# Shaping a minibinder against a Pvc16 domain protein

The target is a Pvc16 N-terminal domain-containing protein from Bacillota.

Target sequence: MSYTAIADVSQSLTKLFRNTLSPEPIKKKENIGLCSPAEKGDFQLSLYLYNIEESGEFRQNIMIEMNDGSQKYPPKVFYLYYLLTAYSTADIKSKALDEHKILGKAIQILHDNQILSGSMLEGQLRNTDQEIRIETKNLSYDEMMRIWHFNDIPYSLSVAYKVGPIYIESTKFKKPPRVIKSSIKILRSDK

Starting binder: HEYERRRAQLRRLLEKIRQELSSFKSKEDLRLLINYLKIVFGPPFRERLEEAFEELAREFERQRQ

In silico complex, binder last:
């Protein structure tokens, strides 16, 4: 199902971090998750989707014949932008270094897993041949400060990533009639 | 038999894309569509689709000169 693709990528990244950063350096998997920095709670690593960028523009008369015989309009294509932020509950003498270690390992994990595919993908993406690329997004000082516009929340060390492409398919079909499809519907309605 | 039907479908689709090349803003958009078609048509057609991209990209560049 293509409408879940954004959530599926977010869950795939969360699972990757939970499986690789716990128990070292983050003891509890539940302290790794999806949130804005304004809602960090007990997180030690947060993944925050801060922008969704549409890419690709296709003429709608380019109809795509699917393997099941249906014809679909071209998909929407998106890139996802995440802010990865580390937090520490250590005392002030150790806090910054702890955050640097957490973020450093998280960066290494993404460097070693630059393409999400196969069993690394969650949800509807798991059973597809999709390959989703992860790239560092260099942010200028101004760009970072615009993202970090959380009232009363001090800046915490962050790095940004561009993730995609993802495809969101239309649910509308333009296809010839199929006898097999009608037969299946009749059998199901008998329940 | 099913392979030949999909091959014919792909041939027609690629010709339609060629006819619509002027509607693409960039080669990157063309790349995105071809990569999507690799997912839809699957492994038997990956090499043909990559060849198609190279052919279409050259024509795209030619039209922009």
């Amino acid at each position: 199902m293509s409408y879940t693709a954004i959530a599926d990528v977010s869950q795939s990244l969360t699972k990757l971090f939970r499986n690789t950063l716990s128990p070292e350096p983050i003891k509890k998997k539940e302290n790794i998750g999806l949130c804005s920095p304004a809602e960090k709670g007990d997180f030690q690593l947060s993944l925050y989707l801060y922008n969704i960028e549409e890419s690709g523009e296709f003429r709608q008369n380019i109809m795509i014949e699917m393997n099941d015989g249906s014809q679909k309009y071209p998909p929407k294509v998106f890139y996802l932008y995440y802010l990865l932020t580390a937090y520490s509950t250590a005392d002030i003498k150790s806090k910054a270094l702890d955050e640097h270690k957490i973020l450093g390992k998280a960066i290494q994990i993404l460097h070693d897993n630059q393409i999400l595919s196969g069993s690394m993908l969650e949800g509807q993406l798991r059973n597809t041949d999709q390959e989703i690329r992860i790239e560092t997004k260099n942010l200028s000082y101004d760009e970072m400060m615009r993202i970090w516009h959380f009232n009363d929340i001090p800046y915490s060390l962050s790095v940004a990533y561009k993730v995609g492409p993802i495809y969101i398919e239309s649910t509308k079909f333009k296809k010839p009639p199929r006898v097999i499809k009608s037969s299946i519907k009749i059998l199901r309605s008998d329940k | 038999h099913e392979y030949e039907r999909r091959r014919a479908q792909l041939r027609r689709l690629l010709e339609k894309i060629r006819q619509e090349l002027s509607s693409f803003k960039s080669k990157e958009d063309l790349r995105l569509l071809i990569n999507y078609l690799k997912i839809v048509f699957g492994p038997p057609f990956r090499e043909r689709l990559e060849e198609a991209f190279e052919e279409l990209a050259r024509e795209f560049e030619r039209q922009r000169q």

Every structure and binding verdict here comes from computation, not experiment.

## Round 1

If the binder takes Phe24 to Ala and Phe41 to Trp, is binding stronger or weaker? Weaker, by prediction. Trp41 gains packing against the target's Glu65, Met66 and Asn67, but little Ala24 keeps only Phe58, losing Ile62. The binder's Arg6 also loses its hydrogen bonds to the target backbone. The starting design remains the reference.

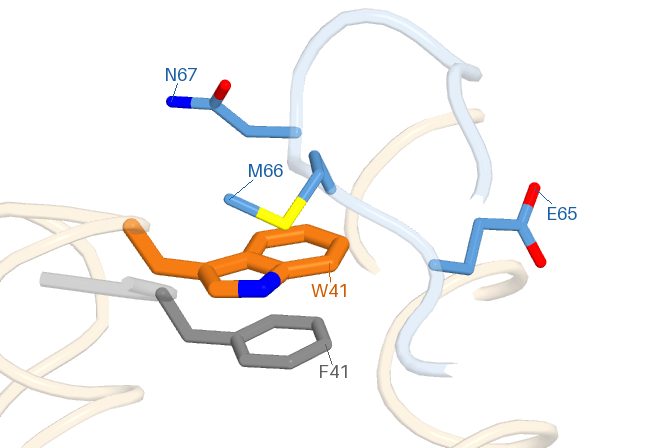
Phe41 to Trp beside the target's Glu65, Met66 and Asn67, with the old side chain gray, the new one orange and target residues blue. In every panel, a dashed line is a polar contact in that particular model; the discussion ignores those that don't recur across predictions.

## Round 2

Would Leu13 to Val, Phe24 to Tyr, Lys25 to Arg and Arg46 to Val hurt the grip? Yes, modelled binding weakens. Arg25 preserves the salt bridge to the target's Glu57, and Val13 remains marginal. However, Tyr24 leaves the target's Phe58, and uncharged Val46 forfeits the salt bridge to its Asp129. Either loss could matter.

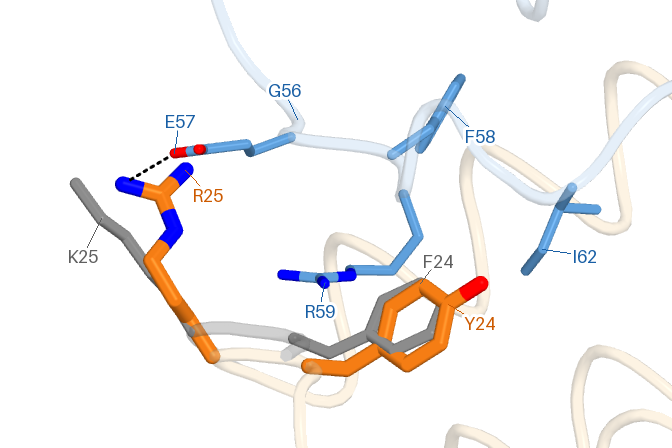
Phe24 to Tyr and Lys25 to Arg near the target's Glu57, Phe58 and Ile62.

## Round 3

How do Glu20 to Ser, Ser23 to Asp, Tyr36 to Met and Ile39 to Tyr rate? Very harmful, the prediction says. Ser20 and Asp23 both lose the target's Arg59. Met36 cannot make tyrosine's hydrogen bond to the target's Glu169; Tyr39 takes it over, but the binder shifts position, making blame hard to assign.

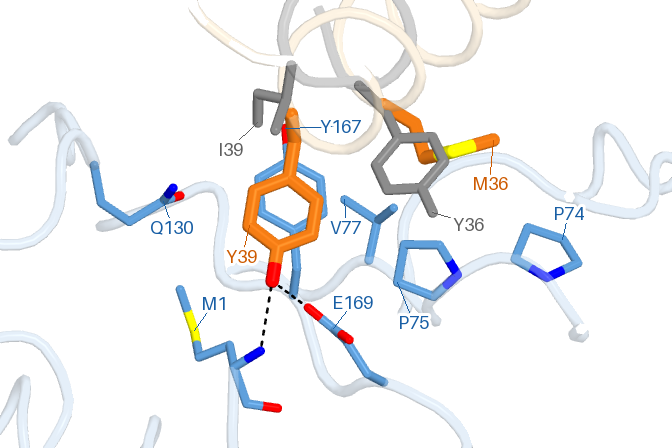
Tyr36 to Met and Ile39 to Tyr among the target's Pro75, Tyr167 and Glu169.

## Round 4

Do Lys16 to Thr, Ser23 to Asn, Phe41 to Glu and Arg46 to Glu strengthen or weaken binding? They are predicted to weaken it greatly. Short Thr16 loses the target's Asn61 and Ile62, Asn23 loses its Arg59, and Glu41 finds no steady partner. Glu46 gives up the salt bridge to the target's Asp129, which its negative charge may now repel.

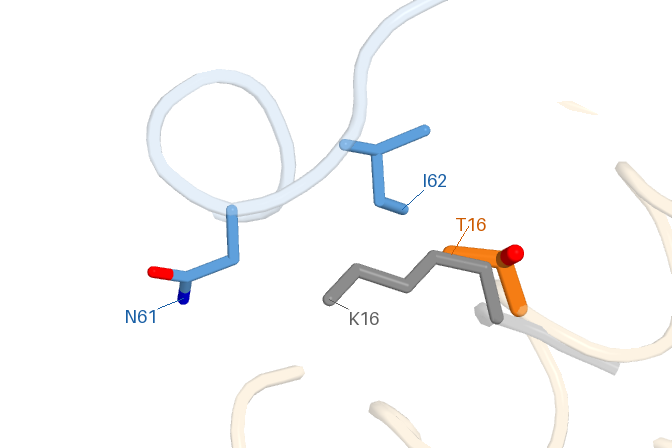
Lys16 to Thr beside the target's Asn61 and Ile62.

## Round 5

Would Arg6 to Leu, Val40 to Leu, Phe41 to Trp and Arg46 to Lys loosen the hold? Yes, a weaker hold is expected. Lys46 keeps the salt bridge, but Leu6 has no polar group for the backbone of the target's Glu65 and Met66. Leu40 loses valine's packing on that Met66, and Trp41 only grazes the target this time.

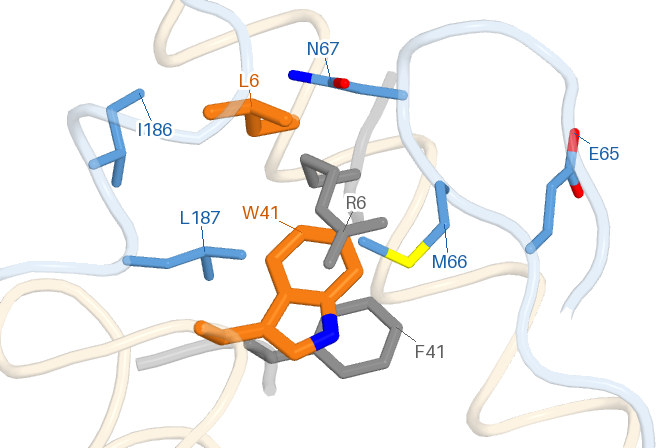
Arg6 to Leu and Phe41 to Trp around the target's Glu65, Met66 and Asn67.

## Round 6

Are Leu13 to Arg and Glu20 to Asp helpful or harmful? Severely harmful, as computed. Arg13 gains a hydrogen bond to the backbone of the target's Met63. Asp20, however, loses glutamate's salt bridge to the target's Arg59, hydrogen bond to Asn61 and packing on Ile62. With the charge unchanged, being one carbon shorter probably matters.

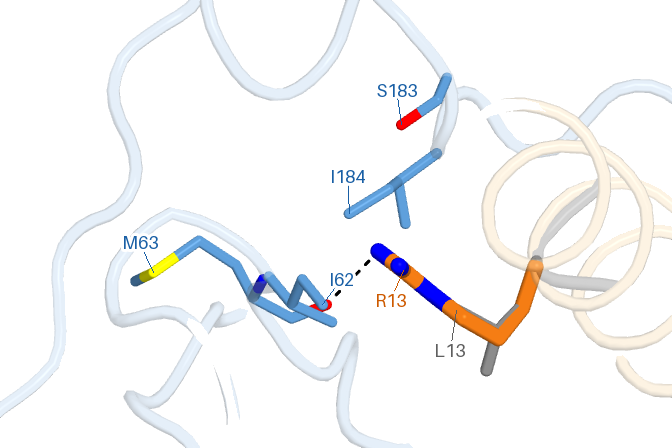
Leu13 to Arg near the target's Ile62 and Met63, with the old binder overlaid on the new pose.

## Round 7

With Leu13 to Ile and Asn35 to Ile, is the binder stronger or weaker? Neither; predicted binding is comparable. Both positions go from glancing contact to packing, Ile13 on the target's Ile64 and Glu65, Ile35 on its Tyr167. The binder's Phe24 meanwhile leaves the target's Phe58, perhaps offsetting the gain. The reference stays.

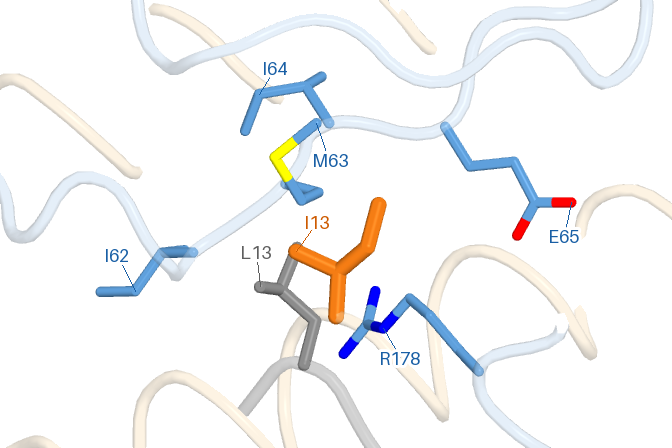
Leu13 to Ile beside the target's Ile64 and Glu65.

## Round 8

Would Arg6 to Met and Lys16 to Thr hurt the grip? Yes, the model expects it to weaken. Met6 cannot supply arginine's hydrogen bonds to the target backbone and only brushes Asn67. Thr16 again has no steady contact, apparently lacking lysine's reach.

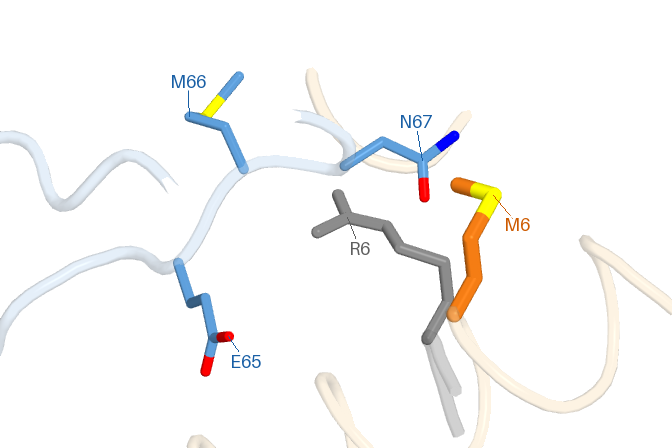
Arg6 to Met near the target's Glu65, Met66 and Asn67.

## Round 9

How would you rate Arg6 to Thr with Leu32 to Phe? Very harmful to predicted binding. Thr6 trades the backbone hydrogen bonds for one to the target's Asn67, while the binder's Gln9 loses the target's Glu65. Phe32 keeps leucine's contacts and adds the target's Gly56, Phe58 and Tyr79, yet touching more does not rescue the pair. The contacts leave the size of the drop unexplained.

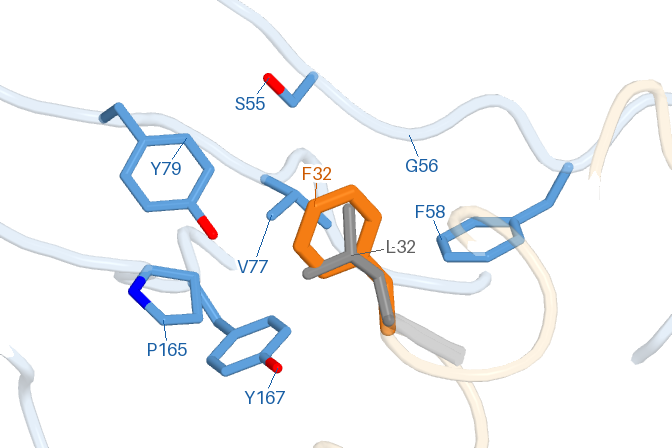
Leu32 to Phe among the target's Ser55, Phe58, Val77, Tyr79 and Pro165.

## Round 10

Do Leu37 to Ile and Pro43 to Lys make a stronger or weaker binder? Stronger, by prediction. Lys43, in the third helix, packs on the target's Asp129, which proline only grazed. Its positive charge may suit that acidic neighbour, although no salt bridge appears. Ile37 loses steady contact with the target's Ile64, while the binder's Leu33 gains the target's Ile62. Both replacements enter the new reference.

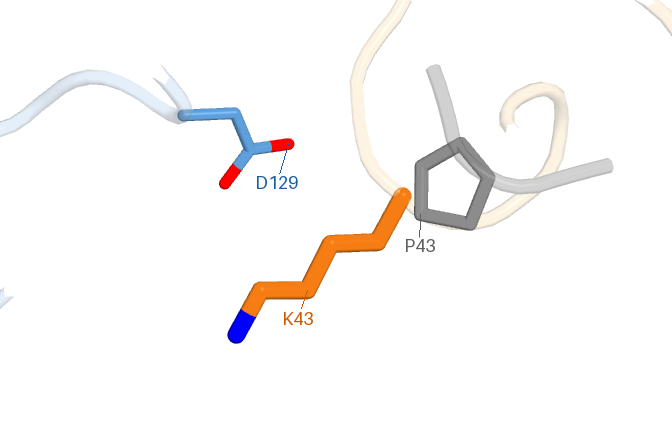
Pro43 to Lys beside the target's Asp129.

## Round 11

Would His1 to Ser, Leu13 to Thr, Gln19 to Arg and Phe41 to Tyr hurt the grip? No, modelled binding improves. Thr13 keeps the reference's packing on the target's Ile64, and both it and Tyr41 gain hydrogen bonds to the backbone of the target's Glu65, plausibly through their new hydroxyls. The binder's Gln9 now bonds to the target backbone at Met66 and Asn67, while Arg6 loses its backbone bonds. Ser1 and Arg19 make no steady contact. All four carry forward, none tested alone.

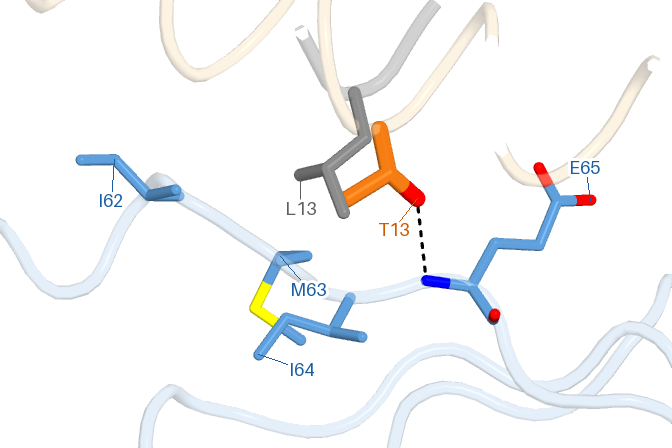
Leu13 to Thr beside the target's Ile64 and Glu65.

## Round 12

How do Thr13 to Phe, Lys16 to Gln, Glu20 to Thr and Ser23 to Asn rate? As a large predicted loss. Phe13 still packs on the target's Ile64 but drops the backbone hydrogen bond. Gln16 loses the bond that lysine makes to the target's Gln71 in the reference. Asn23 stays against the target's Arg59, but neutral Thr20 abandons the salt bridge there.

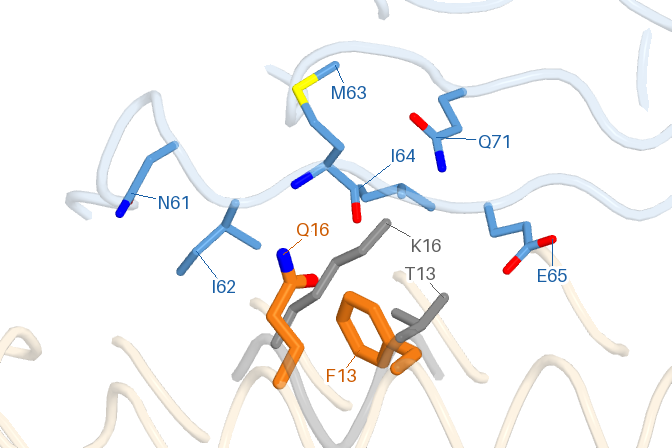
Thr13 to Phe and Lys16 to Gln near the target's Ile64, Glu65 and Gln71.

## Round 13

Is binding stronger or weaker after Gln9 to Lys, Arg12 to Glu, Glu20 to Leu and Ile37 to Val? Weaker, as computed. Lys9 loses glutamine's backbone hydrogen bonds. Glu12 turns a salt bridge with the target's Glu65 into a meeting of like charges, although the binder's Lys16 steps in to pair with that residue. Leu20 keeps only packing on the target's Ile62. Smaller Val37 loses the target's Ile64, which Ile37 does reach in the current reference.

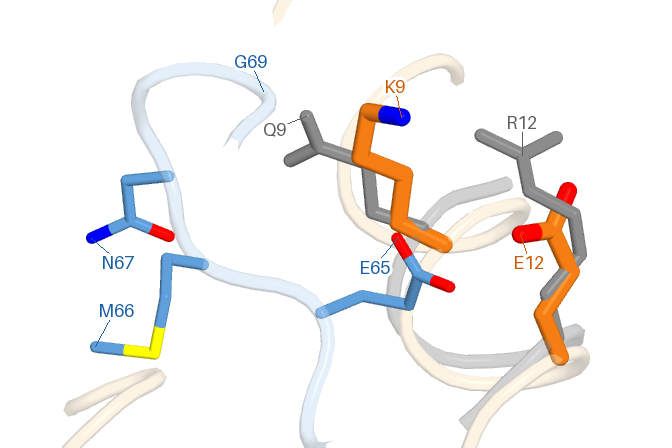
Gln9 to Lys and Arg12 to Glu beside the target's Glu65, Met66 and Asn67.

## Round 14

Would Ile17 to Val and Gln63 to Leu loosen the hold? No, predicted binding holds steady. Position 17 only skims the target's Ile62 either way, and binder position 63 has no steady contact, so little seems at stake. The reference is unchanged.

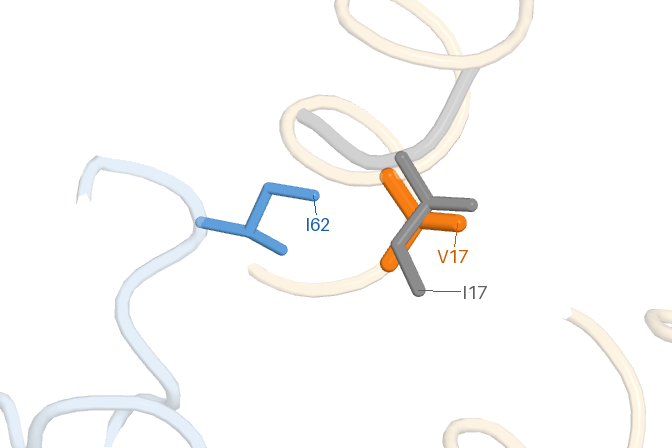
Ile17 to Val near the target's Ile62.

## Round 15

How would you rate Lys25 to Phe with Ile39 to Glu? Most likely very harmful, though the prediction yields no reliable binding arrangement. Phenylalanine cannot replace lysine's salt bridge to the target's Glu57, and glutamate brings a charge where isoleucine packs on the target's Met1, Gln130 and Tyr167. Both explanations remain conjecture.

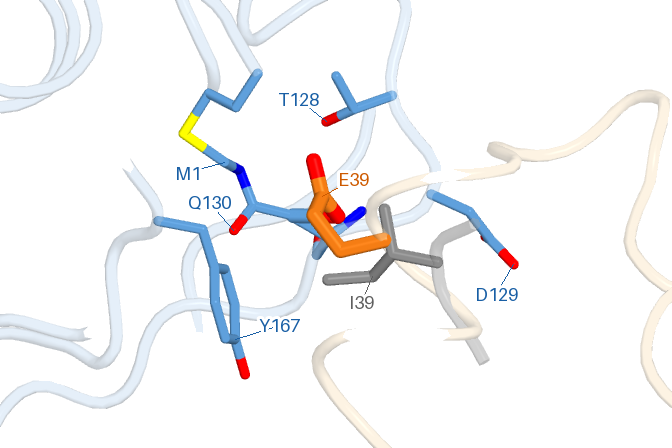
Ile39 to Glu near the target's Met1, Gln130 and Tyr167.

## What this target wants

The best design comes from round 11 and includes round 10's replacements. It is predicted to bind better than the start, with a confidently modelled interface.

Final binder: SEYERRRAQLRRTLEKIRRELSSFKSKEDLRLLINYIKIVYGKPFRERLEEAFEELAREFERQRQ

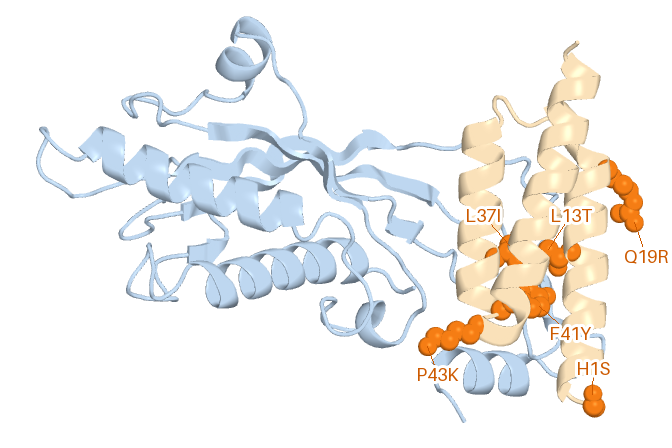
The final complex, with the target pale blue, the binder pale orange and changed side chains as orange spheres.

The predictions favor hydrogen-bonding side chains along the target's backbone from Glu65 to Asn67, supplied by the binder's Arg5, Gln9, Thr13 and Tyr41. They also favor complementary charges: binder Glu20 with target Arg59, Arg12 with Glu65, Lys25 with Glu57, and Lys43 and Arg46 near Asp129.

Hydrophobic packing comes from the binder's Phe24, Leu33, Ile37 and Val40 against the target's Phe58, Ile62, Ile64 and Met66. The binder's Leu32, Tyr36 and Ile39 gather around the target's Tyr167, with Tyr36 also hydrogen bonding to Glu169.

Because replacements come in groups, individual lessons are inferences. Still, the predictions argue against replacing the binder's Arg6 or Glu20, shortening Lys16, putting bulky Arg or Phe at position 13, or placing acids opposite the target's Glu65 and Asp129.